Side-chain replacements in an antibody against a bacterial RNA-binding protein

The surface this antibody Fv covers on its target, a bacterial RNA-binding protein, is made of two short helical stretches, neighbouring loops and part of a strand. It mixes hydrophobic patches with charged side chains.

Target sequence: MTQDQTPARPAPADVIDLQDYLKLAGLVDTGGEAKYLIQSGEVRLNGEVETRRRKKIQRGDRVKLDGQEHVVDF

Starting antibody: VH: QVQLVQSGAEVKKPGSSVKVSCKASGYDFIYSLTNWVRQAPGQGLEYLGIINPYVNVVNYNEKFKGRVTITADKSTSTAYMELSSLRSEDTAVYYCARTPDPGIYDGRGMDVWGQGTMVTVSS VL: DVVMTQSPLSLPVTLGQPASISCRSSQSFPEEISKLILYWFQQRPGQSPRRLIYQASIRASGVPDRFSGSGSGTDFTLKISRVEAEDVGVYYCMQKFLGRRTFGQGTKLEIK

All structures and effects on binding described here come from a predictive model, with no laboratory measurement behind them. Numbering runs sequentially along each chain. Each step modifies the best design so far, called the incumbent.

Q: Heavy-chain Asp106, in CDR-H3, forms a salt bridge with target Lys23 and rests against Thr30. Is the Asp106Tyr variant predicted to bind more tightly or more loosely than the starting design?

A: Neither; it is predicted to bind about as well, so Asp106 stays. Tyrosine lies against target Lys23 without pairing charges, while heavy-chain Tyr54 gains contact with target Arg9 and Leu24. The added packing may offset the lost bridge.

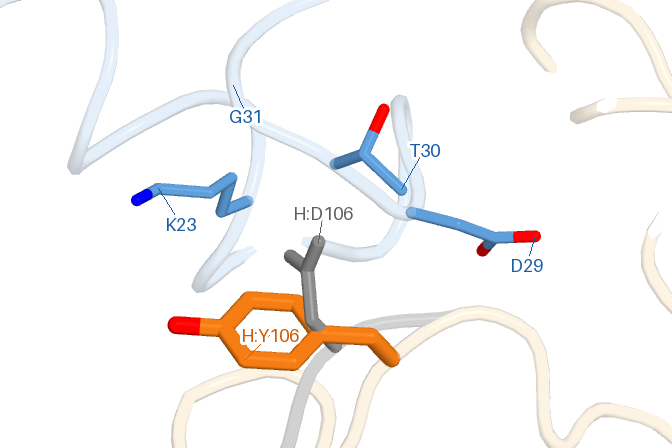
Heavy-chain Asp106Tyr, with the old side chain gray, the new one orange, and target Lys23, Asp29, Thr30 and Gly31 blue. These views use one predicted model apiece and draw its polar contacts as dashes; the text counts only contacts that most of the models share.

Q: Heavy-chain Tyr54, in CDR-H2, only grazes target Arg9, Pro12, Leu24, Asp73 and Phe74. Is Tyr54Phe expected to increase affinity?

A: No real change is expected, and tyrosine remains. Phenylalanine just brushes target Asp73, suggesting that the hydroxyl contributes little at this loosely engaged position.

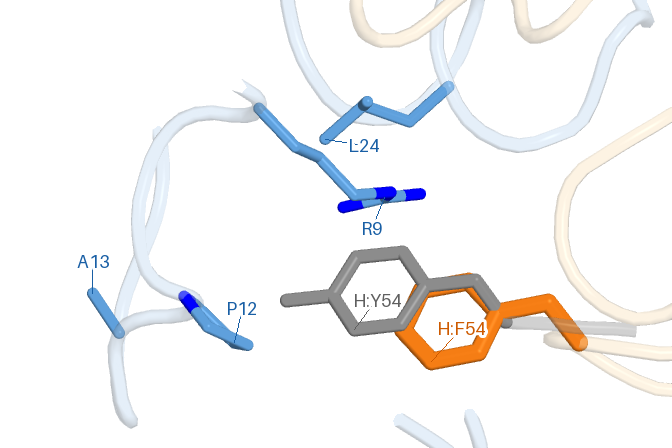
Heavy-chain Tyr54Phe beside target Arg9, Pro12, Ala13 and Leu24.

Q: Heavy-chain Val57, in CDR-H2, touches target Ala25 and His70. Heavy-chain Pro102, in CDR-H3, sits against target Lys23 and Leu24, its backbone hydrogen-bonded to that lysine. Light-chain Arg100, in CDR-L3, pairs with target Asp66. How is modelled binding affected by Val57Leu, Pro102Asp and Arg100Gly together?

A: Negatively, in the model, so none is kept. Leucine retains valine's partners, but aspartate merely skims target Pro7 and Ala8, and glycine has no lasting contact. Losing the proline's fit or the arginine's salt bridge could explain the decline, though neither is tested alone.

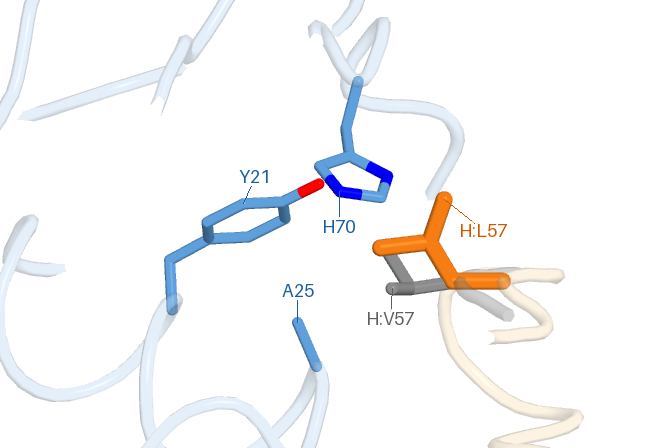
Heavy-chain Val57Leu with target Tyr21, Ala25 and His70.

Q: Heavy-chain Val57Ile alters the same contact with target Ala25 and His70. With it come heavy-chain Asp101Trp, at a CDR-H3 salt bridge to target Arg9, and light-chain Ile37Lys, where CDR-L1 meets target Glu33. Where does this variant stand in predicted binding?

A: Far behind the incumbent, which is retained. Isoleucine touches target Tyr21 and Ala25, tryptophan covers Ala8, Arg9, Pro10 and Leu24, and lysine pairs with Glu33. However, light-chain Lys96 loses its own bridge to that glutamate, and two CDR-H3 backbone hydrogen bonds disappear. Disrupted polar pairing may outweigh the new contacts, but no single replacement can be blamed.

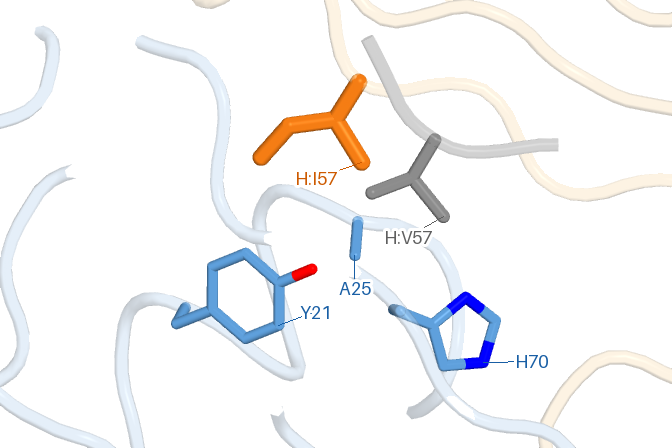
Heavy-chain Val57Ile with target Tyr21, Ala25 and His70.

Q: Heavy-chain Tyr105, in CDR-H3, leans on target Pro7. Does Tyr105Val strengthen or weaken the modelled complex?

A: It does neither in the prediction, and tyrosine stays. Valine gives up the proline contact while its backbone hydrogen-bonds to target Lys23, and heavy-chain Ile104 reaches target Arg9. The loop seems able to compensate for the missing ring.

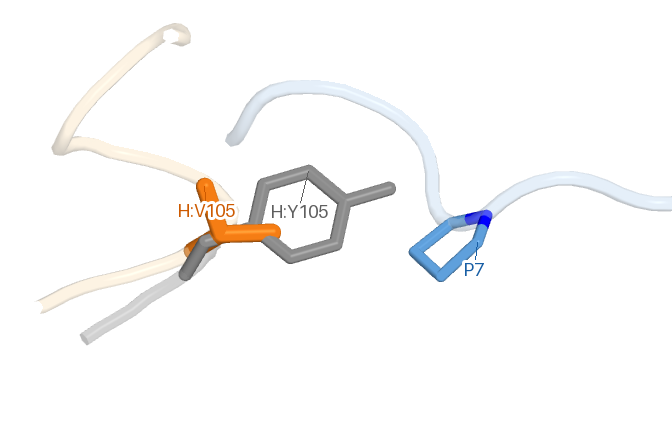
Heavy-chain Tyr105Val near target Pro7.

Q: Heavy-chain Tyr31, in CDR-H1, lies against target Arg9. Is the Tyr31Trp variant predicted to bind more tightly than the incumbent?

A: No, about as tightly by this prediction, so it is set aside. The larger ring touches target Pro12 as well as Arg9, while heavy-chain Val57 loses target His70. Either aromatic side chain appears adequate here.

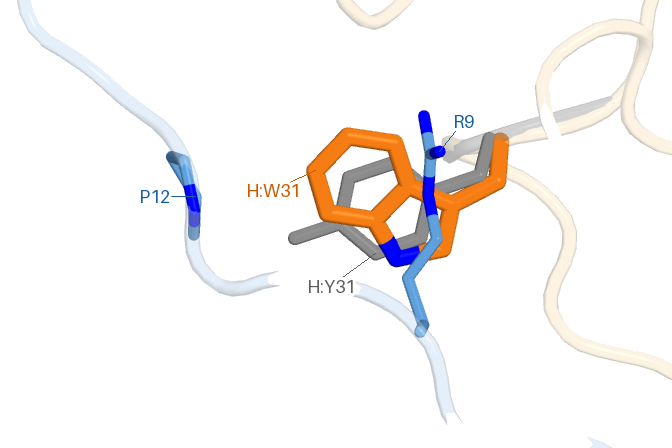
Heavy-chain Tyr31Trp beside target Arg9 and Pro12.

Q: Heavy-chain Asn59, in CDR-H2, touches target Leu27 and hydrogen-bonds to Gln68. Is the Asn59Met variant computed to bind more tightly or more loosely?

A: More tightly, as computed, and it becomes the incumbent. Methionine keeps the contact with target Leu27 but drops the hydrogen bond, and heavy-chain Tyr54 settles against target Leu24. A flexible nonpolar side chain probably suits Leu27 better than an amide, which must shed water to pack there.

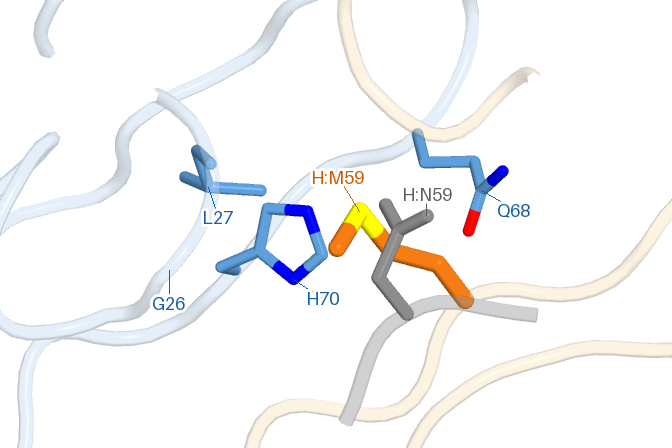
Heavy-chain Asn59Met among target Gly26, Leu27, Gln68 and His70.

Q: Heavy-chain Asn52, also in CDR-H2, hydrogen-bonds to the backbone of target Leu24 and Ala25. Is Asn52Gly expected to increase affinity?

A: Yes, an increase is expected, and Gly52 joins Met59 in the incumbent. Glycine hardly reaches target Leu24, and a few polar contacts elsewhere are lost. Its neighbours gain, however: heavy-chain Val55 meets target Tyr21, heavy-chain Val57 meets target Ala25, and heavy-chain Asn56 bonds to the backbone of target Asp73. Removing the side chain may let the loop fit more closely against the helix.

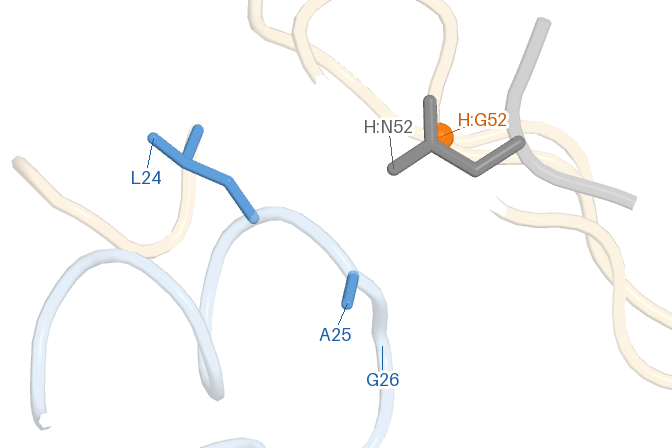
Heavy-chain Asn52Gly beside target Leu24, Ala25 and Gly26.

Q: Light-chain Leu98, in CDR-L3, contacts target Leu37, Leu65 and Asp66. How is predicted binding affected by Leu98Lys?

A: It isn't, really, and the incumbent stands. Lysine still lies against target Leu37 and forms salt bridges with Glu42 and Asp66, but leaves Leu65. The cost of taking charges out of water may cancel their attraction.

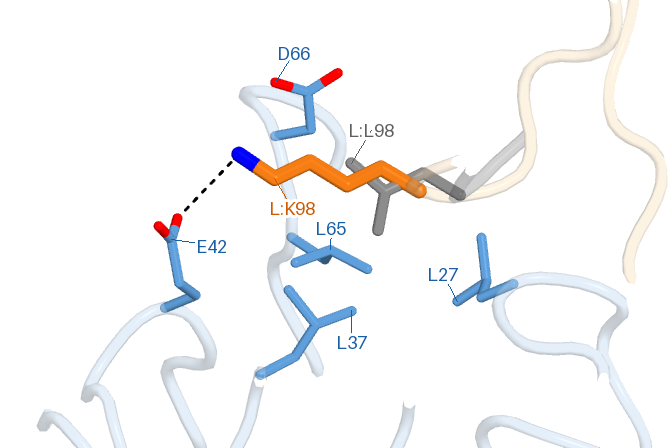
Light-chain Leu98Lys among target Leu27, Leu37, Glu42, Leu65 and Asp66.

Q: Heavy-chain Ile104, in CDR-H3, rests on target Pro7. Where does Ile104Gly stand in computed binding?

A: Level with the incumbent, which keeps isoleucine. Glycine makes no persistent contact, and heavy-chain Asp106 and Gly107 lose polar links. Heavy-chain Arg108 instead bonds to the target backbone at Lys23, Val28 and Asp29, possibly making up the difference.

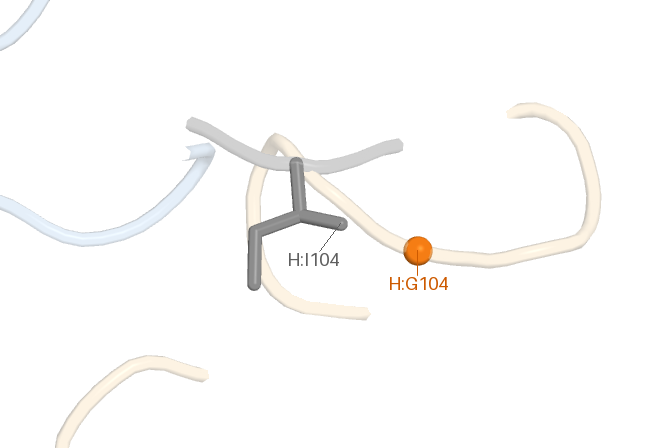
Heavy-chain Ile104Gly, with the old binder overlaid on the new pose and no target residue near enough to draw.

Q: At that same contact with target Pro7, is heavy-chain Ile104Met predicted to give tighter binding?

A: No, predicted binding is about the same, and isoleucine stays again. Methionine only grazes the proline, while the backbone of heavy-chain Pro102 regains its bond to target Lys23. Together with the glycine result, this suggests that the side chain at 104 matters little.

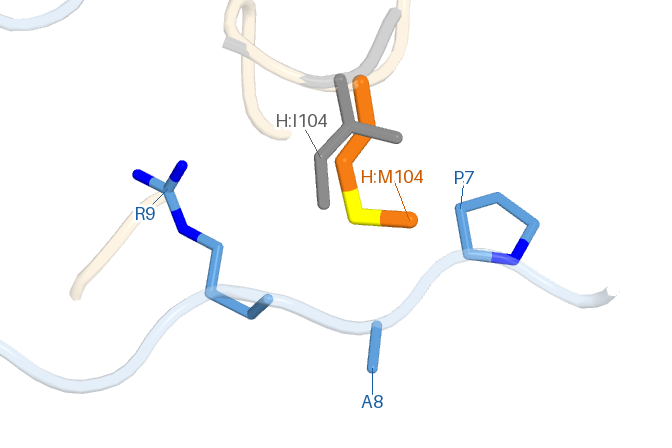
Heavy-chain Ile104Met near target Pro7, Ala8 and Arg9.

Q: Heavy-chain Gly103, in CDR-H3, has no regular target partner. Light-chain Lys96, in CDR-L3, bonds to the backbone of target Leu27, touches Val28 and Asp29, and pairs with Glu33. Light-chain Leu98 contacts target Leu37, Leu65 and Asp66. Do Gly103Leu, Lys96Ser and Leu98Lys together make predicted binding tighter or looser?

A: Tighter, in the prediction, and all three enter the incumbent. The new leucine lies across target Asp20, Lys23 and Leu24, and serine hydrogen-bonds to target Asp29. The new lysine touches target Leu37, bridges Glu42 and Asp66, and bonds through its backbone to Glu33. Since Leu98Lys alone is neutral, the gain probably needs at least one of the others, perhaps through fuller coverage of the helix or a better partner for Asp29.

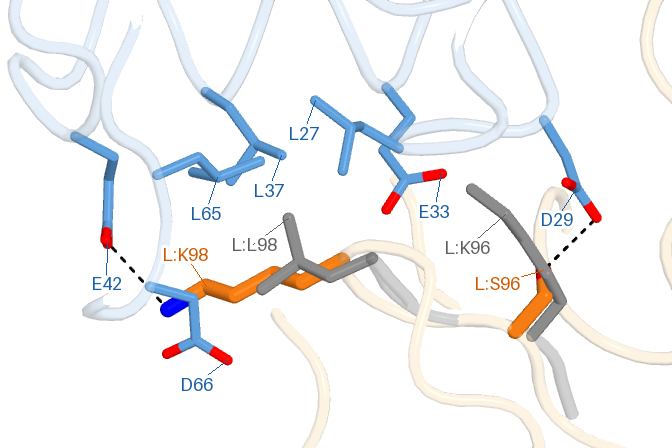
Light-chain Leu98Lys and Lys96Ser with target residues including Asp29, Glu33, Leu37, Glu42 and Asp66.

Q: Heavy-chain Val55, in CDR-H2, nestles against target Tyr21, Leu24 and Ala25. Heavy-chain Asp106 pairs with target Lys23, touches Thr30 and bonds to the Gly31 backbone. Light-chain Ile33, in CDR-L1, meets target Tyr36. Do Val55Tyr, Asp106Pro and Ile33Arg strengthen or weaken the modelled complex?

A: They weaken it greatly in the model and are discarded. Tyrosine spreads over target Ile16, Tyr21, Leu24, Val72 and Phe74, proline keeps only target Thr30, and arginine stays on target Tyr36. The earlier Asp106Tyr loses the salt bridge without evident cost, so that loss alone is an unlikely explanation. Proline's rigidity, tyrosine's bulk or arginine's charge could each contribute.

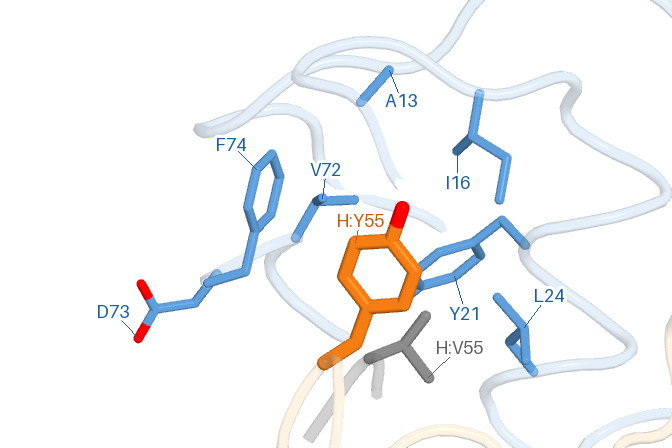
Heavy-chain Val55Tyr with target residues including Ile16, Tyr21, Leu24, Val72 and Phe74.

Q: Is heavy-chain Val55Asn, replacing the same valine against target Tyr21, Leu24 and Ala25, expected to increase affinity?

A: No change of note is expected, so valine remains. Asparagine keeps target Tyr21 and Ala25 and trades Leu24 for Phe74. This position apparently accepts a compact polar side chain too.

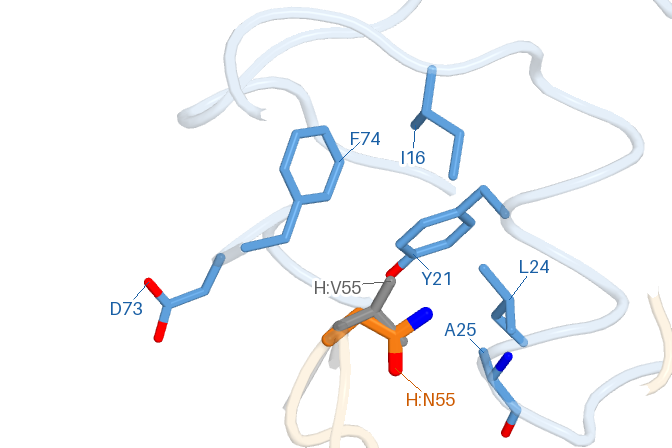
Heavy-chain Val55Asn with target residues including Tyr21, Leu24, Ala25 and Phe74.

Q: Heavy-chain Val57 now touches target Tyr21, Ala25 and His70. How is computed binding affected by Val57Trp?

A: Hardly at all, and the incumbent holds. Tryptophan keeps target Ala25 and His70 and hydrogen-bonds to the histidine, but leaves Tyr21. Heavy-chain Asp101 also loses its bridge to target Arg9, so gains and losses may balance.

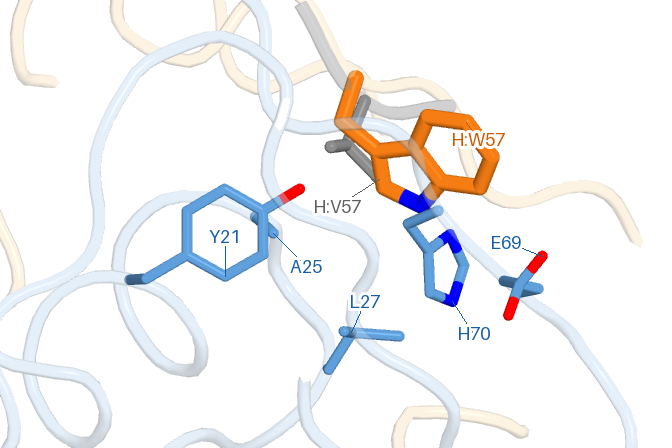
Heavy-chain Val57Trp among target Tyr21, Ala25, Leu27, Glu69 and His70.

The best design in the series carries heavy-chain Asn52Gly, Asn59Met and Gly103Leu with light-chain Lys96Ser and Leu98Lys. It is predicted to bind far better than the starting antibody, and its interface is modelled with confidence.

Its sequence: VH: QVQLVQSGAEVKKPGSSVKVSCKASGYDFIYSLTNWVRQAPGQGLEYLGIIGPYVNVVMYNEKFKGRVTITADKSTSTAYMELSSLRSEDTAVYYCARTPDPLIYDGRGMDVWGQGTMVTVSS VL: DVVMTQSPLSLPVTLGQPASISCRSSQSFPEEISKLILYWFQQRPGQSPRRLIYQASIRASGVPDRFSGSGSGTDFTLKISRVEAEDVGVYYCMQSFKGRRTFGQGTKLEIK

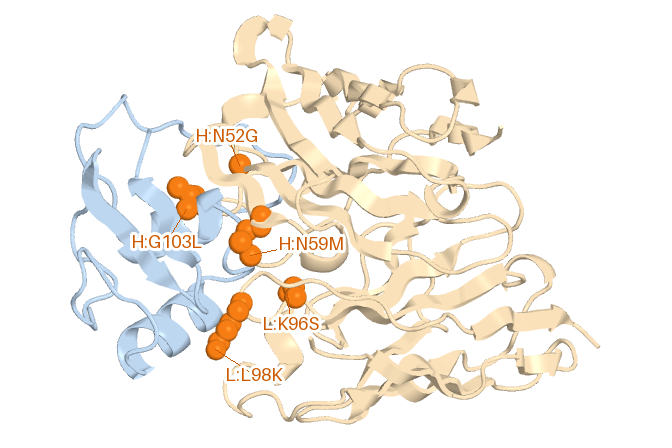
The whole final complex, with the target pale blue, the binder pale orange and side chains that differ from the start as orange spheres.

Against this target, the predictions favor largely nonpolar coverage of Tyr21, Leu24, Ala25 and Leu27. The heavy chain supplies it through Tyr54, Val55, Val57, Met59, Pro102 and Leu103, with Gly52 apparently leaving room for a close fit. The target's acidic residues are met by polar or positive light-chain partners: Tyr39, Ser96 and Arg101 at target Asp29, and Lys98 and Arg100 at target Asp66. Support for Leu103, Ser96 and Lys98 applies to the three as a set.

Heavy-chain positions 31, 54, 55, 57 and 104 to 106 tolerate the single replacements tried, and an extra hydrogen bond or salt bridge does not by itself promise tighter predicted binding. The predictions disfavor combinations that remove heavy-chain Pro102 with light-chain Arg100, or that put tryptophan at heavy-chain 101 or proline at 106 alongside a new positive charge in CDR-L1. Each of those also changes CDR-H2, so the caution belongs to the whole combination.